Client: My target is a metal-binding protein with this sequence: MGERTEILVCIKCKRGTDVTDDGERPGQRLFDELQARGLPEGLDLRAVECLQNCDSGCSVALRGGGDKWTYLYGNLHEASHLDTLIEGAALYHETSDGLIPWRTRPEHFKRNCIARIPPLEDNNG

The starting minibinder is: GFKGMSFDDAAYSVIDIAEYLFDEGAPTMSKKEFQAGVNFIKLQILELKKVFSAKEIREYFNYFLRQFKNDHQPLVRSAAKELKAFLATL

In silico complex, binder last:
């Protein structure tokens, strides 16, 4: 089978709000809602503590092995974007190189790409 | 021409060219060949302007170009900056 796709969710995201010490952060809610939804075959969920994009929160990364580009997306909300994120991750999974063609890319991914990182196998050029 | 096409379909045809140029062309083409590709994209954008508003074109293509602003490849960063400046002149 092909390489698995990881959805890396920043669980420390505050989405620019005041979060009390005992309040659950929006990033943790995004992670929990994705986990509760259940992911299609080949997709894995991973919590990370910081992607340094608090102003673009919440943020996730899609990663699919050394042969694929890694994409960082922001402005994700657990109430609005669960389906979009799952659909986009599935599209990413089906690519050979991590590059979802623009014409099929979810609208949120088109407008909220923070960064793209080249495949690891040629990481110095 | 782009007459009779929806904006999305017409814009996608130009974006397909730009995606190829940035993803496949930049690592393999000479600087001269790559610049010819950038110039061709500008010509296609001018064809879009014959049918669609400059505002619509600028807004859509700026979203596309934003992902390349800090690309690790110098040719791609330069092209994104050049095309963004070109869009501002429409």

Where do they meet?

Consultant: Binder helices 1 and 3 and a loop cover the target's W102 and nearby positive residues, including R103, K110, R111 and R116. All structures and changes in binding here come from computation, with nothing measured.

Client: Binder E19 lies against target P101 and W102, hydrogen-bonding to the latter's backbone, while loop residue H72 touches target W69 and P118. Does E to G at position 19, with H to L at position 72, make a weaker binder?

Consultant: No, a stronger one is predicted, and it becomes the working design. G19 only grazes target W102, and L72 keeps P118. The binder shifts, moving its Y12 from target W102 and R103 toward E107 and K110. These contacts don't readily explain the gain.

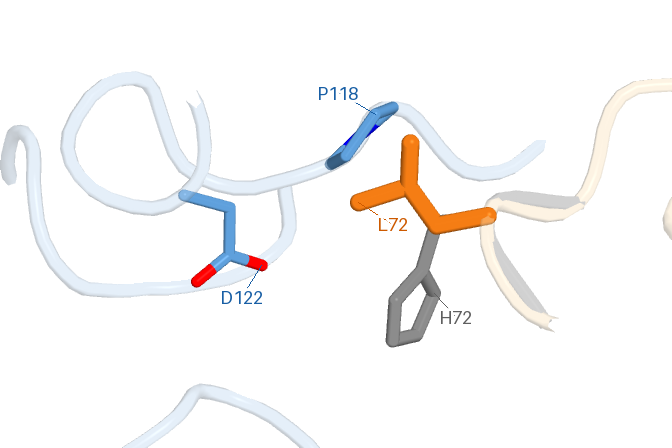
H to L at position 72 near target P118 and D122, with the old side chain gray, the new one orange and target residues blue. These views use one predicted model apiece and draw its polar contacts as dashes; the text counts only contacts that most of the models share.

Client: In helix 1, D8 makes a backbone hydrogen bond with target R111, and Y12 touches target E107, K110 and R111. True or false: D to N at position 8 with Y to G at position 12 would boost affinity.

Consultant: False; predicted affinity falls sharply, and no reliable placement emerges. Glycine probably costs both ring packing and helix stability, though the replacements aren't separated.

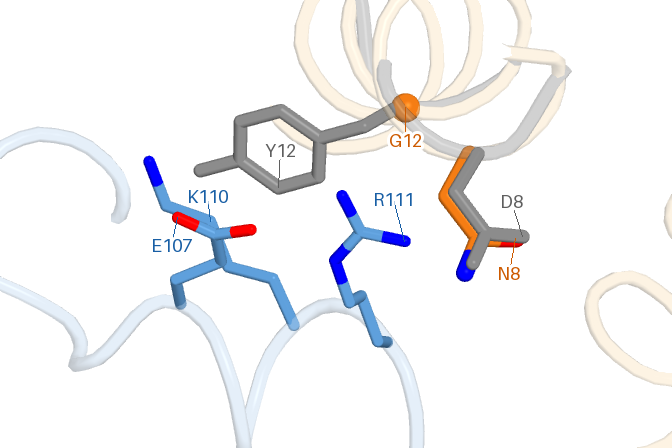
Y to G at position 12 and D to N at position 8, with target E107, K110 and R111.

Client: Binder G19 grazes target W102, D23 pairs with R105 and R116, Y60 hydrogen-bonds to R111, and Y63 touches N112. What happens to the complex with G to E at position 19, D to Y at 23, Y to E at 60 and Y to D at 63?

Consultant: It strengthens greatly in the prediction, and all four carry forward. Binder E60 and D63 form salt bridges with target R111 and contact W102. Binder E19 regains its backbone bond, Y23 rests on target L99, and a shift returns binder Y12 and I15 to W102. Acids around an arginine plausibly help, but credit belongs to the set.

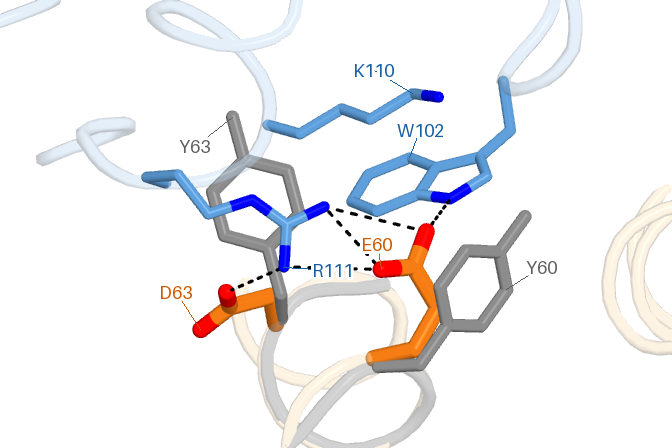
Y to D at position 63 and Y to E at position 60, with target W102, K110 and R111.

Client: Binder Y12 now lies on target W102 and R103 and hydrogen-bonds to K110; binder E59 skims R111. Assess whether Y to D at position 12 with E to P at position 59 gains or loses affinity.

Consultant: It is expected to lose heavily, with no dependable pose. Aspartate cannot supply the ring's packing, and proline may disrupt helix 3.

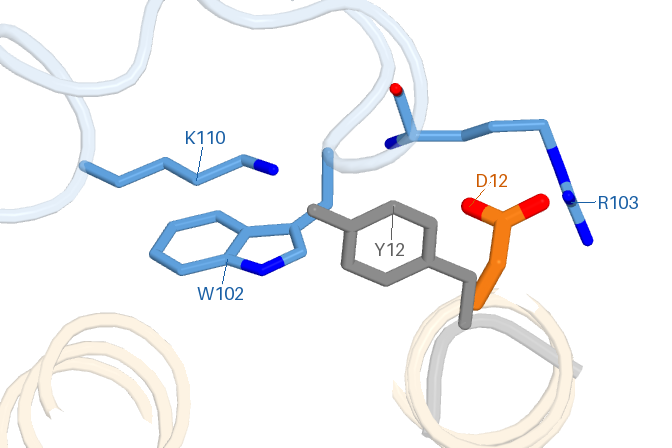
Y to D at position 12, with target W102, R103 and K110.

Client: Binder I15 and D63 both touch target W102, and D63 pairs with R111. Does I to M at position 15 with D to Y at position 63 weaken binding?

Consultant: Yes, modelled binding is far weaker and the placement uncertain. Losing the salt bridge is a plausible cause, though flexible methionine may also fit the tryptophan poorly.

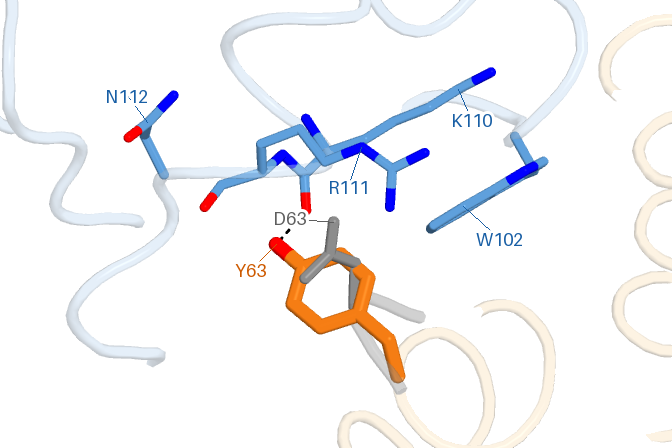
D to Y at position 63, with target W102, K110, R111 and N112.

Client: Binder E60 bonds to target W102 and R111, and binder R66 to the backbone of R111 and C113. True or false: E to Q at position 60 with R to E at position 66 would raise affinity.

Consultant: False; computed affinity drops steeply, leaving no trustworthy contacts. Glutamine lacks the charge for a salt bridge, and glutamate cannot donate arginine's hydrogen bonds. Either could matter.

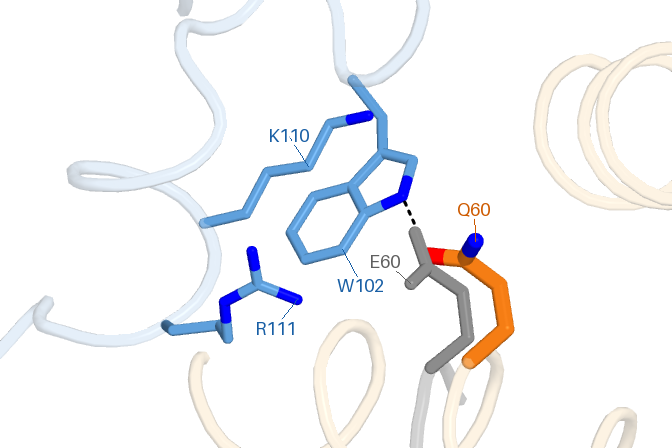
E to Q at position 60, with target W102, K110 and R111.

Client: Binder Y23 covers target L99, E59 skims R111, and E60 holds W102 and R111. Binder Q67 hydrogen-bonds to target Y71, R105 and R116. What do Y to F at position 23, E to D at 59, E to A at 60 and Q to G at 67 do to the complex?

Consultant: They weaken it greatly in the prediction, and its geometry is unresolved. Stripping polar side chains from positions 60 and 67 seems likelier to hurt than the conservative replacements.

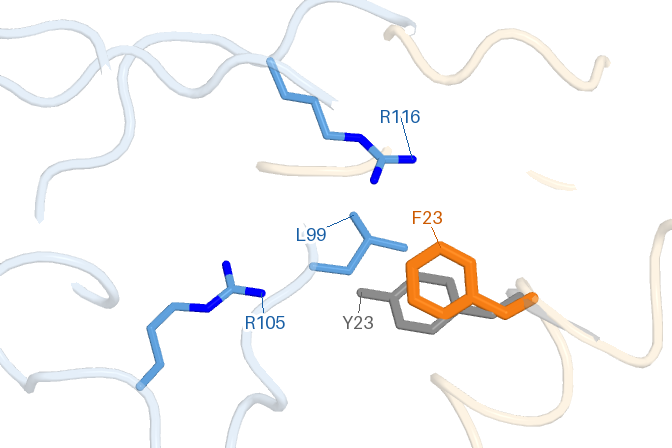
Y to F at position 23, with target L99, R105 and R116.

Client: Binder Y12 and F64 touch target W102, while Y23 and Q67 sit as just described. Assess Y to W at position 12, Y to F at 23, F to Y at 64 and Q to F at 67.

Consultant: A large affinity loss is expected, without a credible pose. Bigger rings may crowd target W102, and phenylalanine cannot reproduce glutamine's side-chain hydrogen bonds.

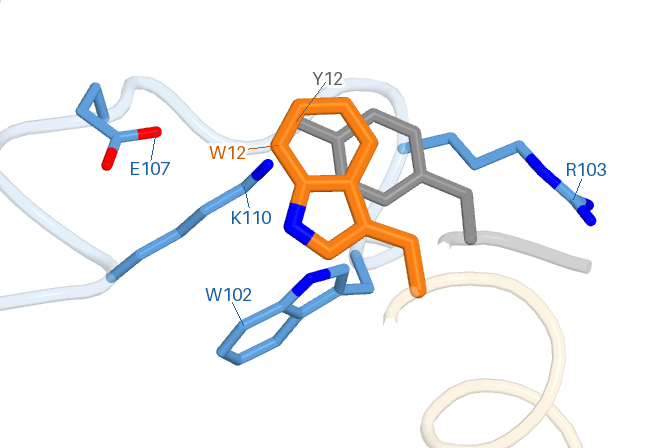
Y to W at position 12, with target W102, R103, E107 and K110.

Client: Binder Y23 touches target L99, L72 touches P118, and I45 in helix 2 has no lasting contact. Do Y to N at position 23, I to L at 45 and L to H at 72 make a weaker binder?

Consultant: No, a stronger one is predicted, and this becomes the working design. N23 keeps target L99 and hydrogen-bonds to R116, while H72 touches target W69 as well as P118. Binder Q67 loses its backbone bond with R116, but the added contacts may outweigh that.

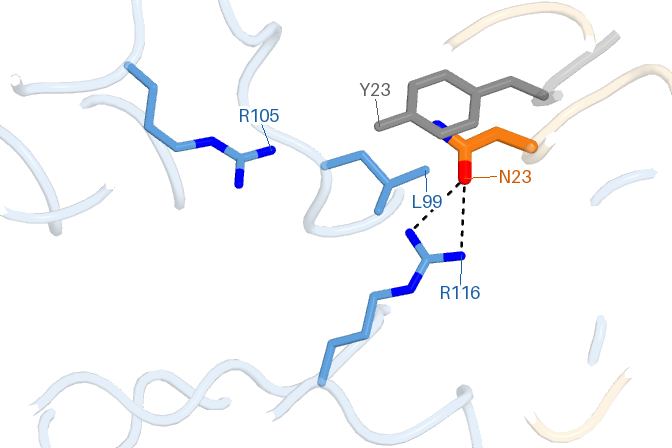
Y to N at position 23, with target L99, R105 and R116.

Client: In helix 3, D63 pairs with target R111, R66 holds the target backbone, and F68 leans on R116. True or false: D to E at position 63, R to Y at 66 and F to S at 68 would boost affinity.

Consultant: False; predicted affinity plunges, and the binder finds no convincing position. The charge at 63 survives, but longer reach there, lost backbone bonds or lost ring packing could each contribute.

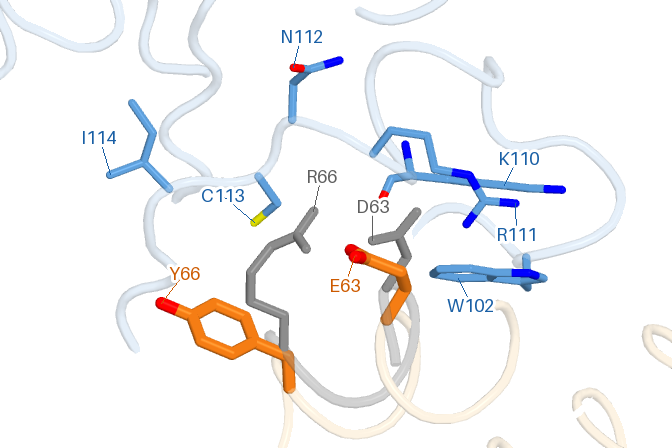
D to E at position 63 and R to Y at position 66, with target W102, R111 and C113.

Client: Binder S13 hardly reaches target R103, and loop residue Q73 has no steady partner. What do S to K at position 13 and Q to H at position 73 do to the complex's strength?

Consultant: Nothing notable is predicted, so the working design stays. K13 also only brushes R103, suggesting a peripheral position, and binder E19 loses its packing on target P101 without evident cost.

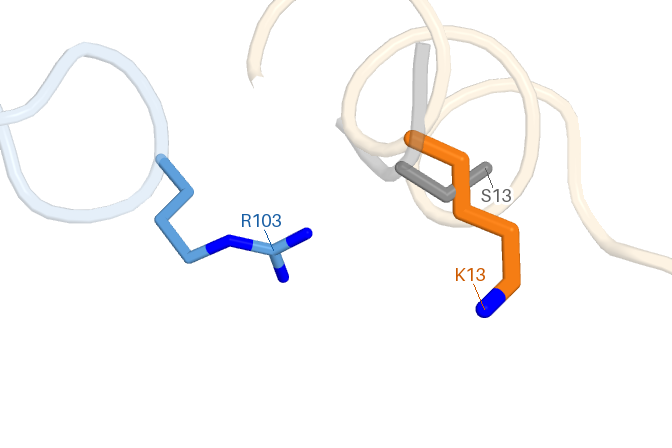
S to K at position 13, with target R103.

Client: Binder E19 contacts target P101 and W102, N23 contacts L99 and R116, and E60 contacts W102 and R111. Assess E to R at position 19, N to G at 23 and E to L at 60.

Consultant: This variant is expected to lose much affinity, and its pose is unreliable. Removing two acids and adding arginine probably suits this positive surface poorly, while glycine gives up asparagine's contacts.

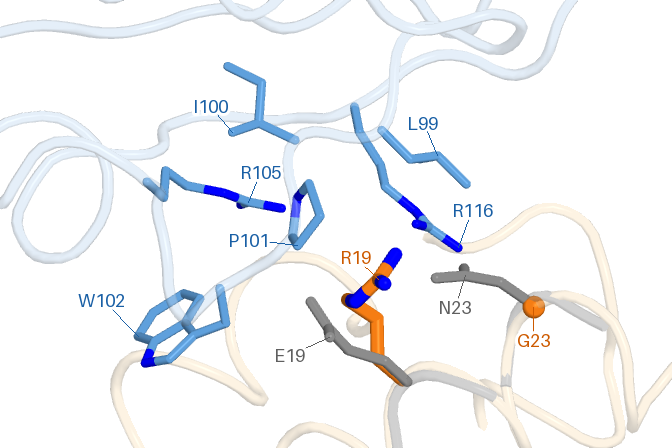
E to R at position 19 and N to G at position 23, with target L99, P101, W102 and R116.

Client: Binder Y12 hydrogen-bonds to target K110, E60 pairs with R111, and F68 rests on R116. Do Y to F at position 12, E to D at 60 and F to L at 68 weaken binding?

Consultant: Yes, greatly, according to the prediction, with no settled arrangement. Each looks mild, but together they remove a hydroxyl, some reach and a ring, suggesting that exact geometry matters.

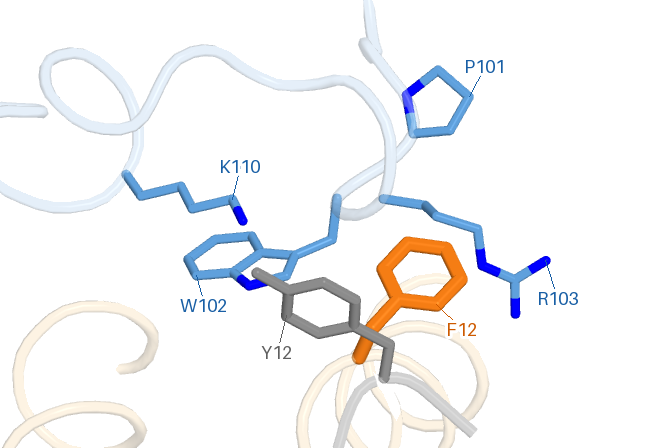
Y to F at position 12, with target W102, R103 and K110.

Client: Binder S13 brushes target R103, while D8, and A79 and K84 in helix 4, lack stable contacts. True or false: D to K at position 8, S to K at 13, A to G at 79 and K to R at 84 would raise affinity.

Consultant: False; computed affinity stays about level, and none is kept. Binder K8 gains a salt bridge with target E107, perhaps too exposed to water to add much.

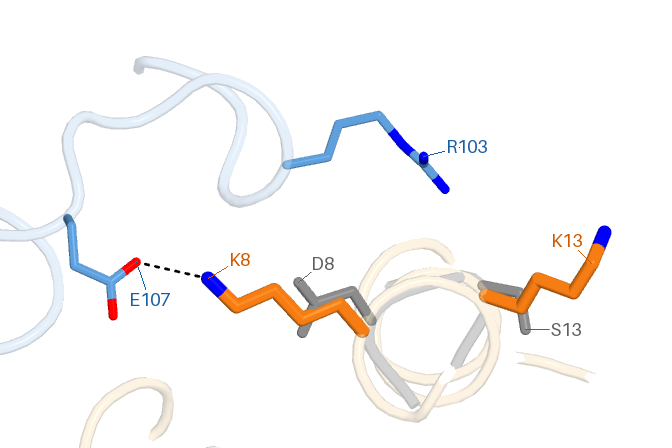
S to K at position 13 and D to K at position 8, with target R103 and E107.

Client: Binder Y12 covers target W102 and R103, N23 meets L99 and R116, and S78 has no regular partner. What do Y to D at position 12, N to F at 23 and S to R at 78 do to the complex?

Consultant: They severely weaken the modelled complex, leaving its contacts uncertain. The missing tyrosine ring is again a suspect, alongside the lost hydrogen bond to target R116.

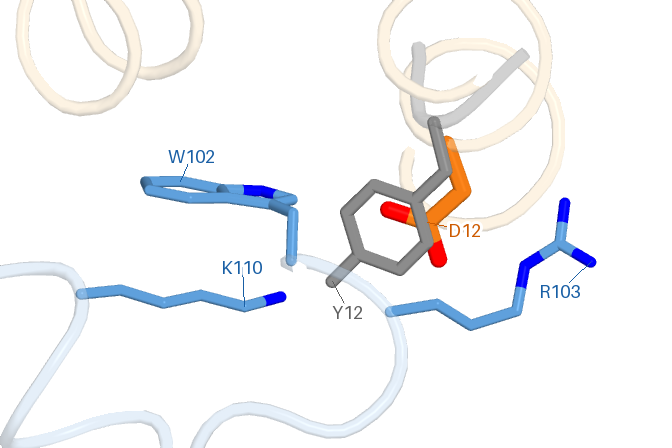
Y to D at position 12, with target W102, R103 and K110.

Client: Binder E24 sits near the similarly charged target D97, while binder I41, L45 and A85 make no sustained contact. Assess E to K at position 24, I to V at 41, L to M at 45 and A to K at 85.

Consultant: Predicted affinity roughly holds, so the working design stands. K24 turns repulsion into a salt bridge with target D97, while binder E19 loses packing on W102. These may offset each other, or the pairing may simply be worth little.

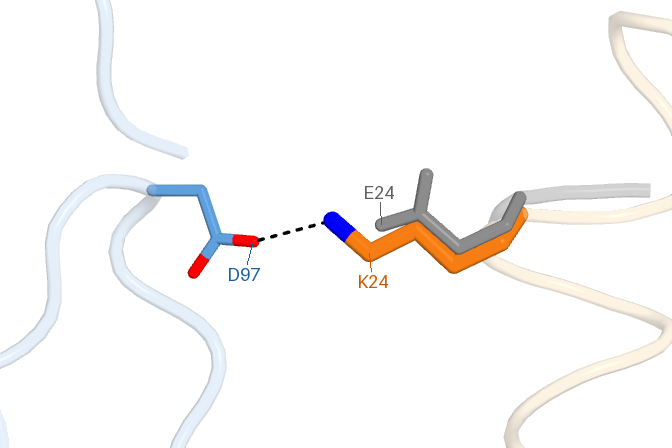
E to K at position 24, with target D97.

Client: Binder Y12 and F64 touch target W102, D16 pairs with R103, and Q67 bonds to target Y71 and R105. Do Y to W at position 12, D to Q at 16, F to M at 64 and Q to D at 67 make a weaker binder?

Consultant: Yes, far weaker in the prediction, with no clear docking position. Altered packing around the tryptophan and disrupted polar contacts could both be responsible.

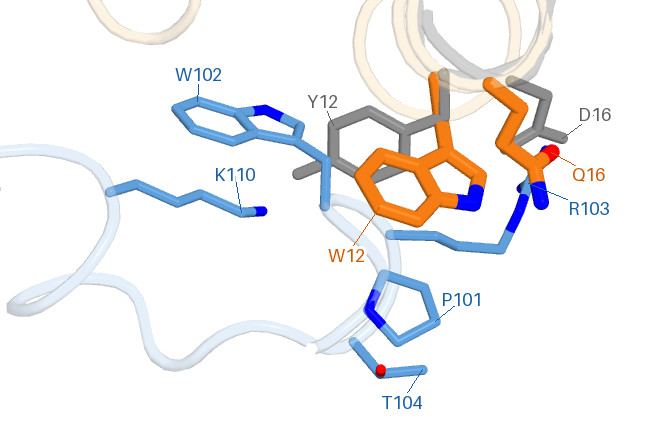
Y to W at position 12 and D to Q at position 16, with target W102, R103 and K110.

Client: Binder E24 neighbours target D97, E60 holds W102 and R111, and F68 leans on R116. True or false: E to K at position 24, E to Y at 60 and F to Y at 68 would boost affinity.

Consultant: False; predicted affinity falls a long way. K24 pairs with target D97 and Y68 keeps R116, but Y60 only grazes W102 and K110, and binder Q67 loses target Y71. Since K24 is tolerated in another variant, the lost bridge to R111 is a likely cause, though Y68 may contribute.

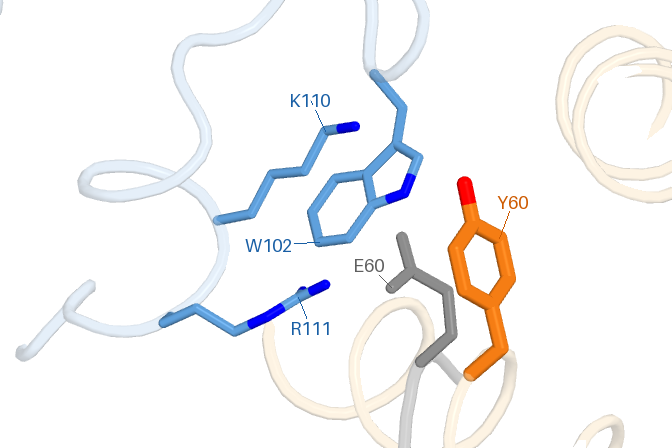
E to Y at position 60, with target W102, K110 and R111.

Client: Which design comes out best overall?

Consultant: The working design, predicted to bind far better than the start. It carries D to N at position 23, I to L at 45, Y to E at 60 and Y to D at 63: GFKGMSFDDAAYSVIDIAEYLFNEGAPTMSKKEFQAGVNFIKLQLLELKKVFSAKEIREEFNDFLRQFKNDHQPLVRSAAKELKAFLATL

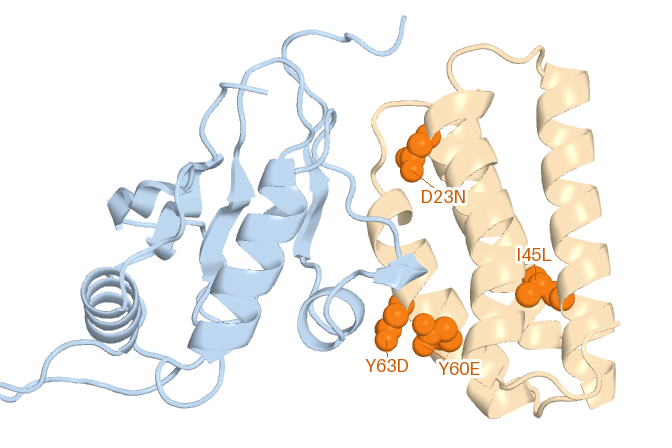
The final complex, with the target pale blue, the binder pale orange and side chains that differ from the start as orange spheres.

Client: What does this target want from a binder?

Consultant: The predictions favor surrounding target W102 with binder Y12, I15, E19 and F64, and meeting its arginines with acids: E60 and D63 for R111, D16 for R103, and D71 for R116. They also favor hydrogen-bonding side chains at binder N23, R66 and Q67, and rings at F68 and H72. Because replacements come in groups, these individual roles are inferences.

They argue against combinations that replace binder Y12, E60, D63 or Q67, even conservatively. Positions 8, 13 and 24 appear tolerant, but variants adding salt bridges at the edge bring no predicted gain.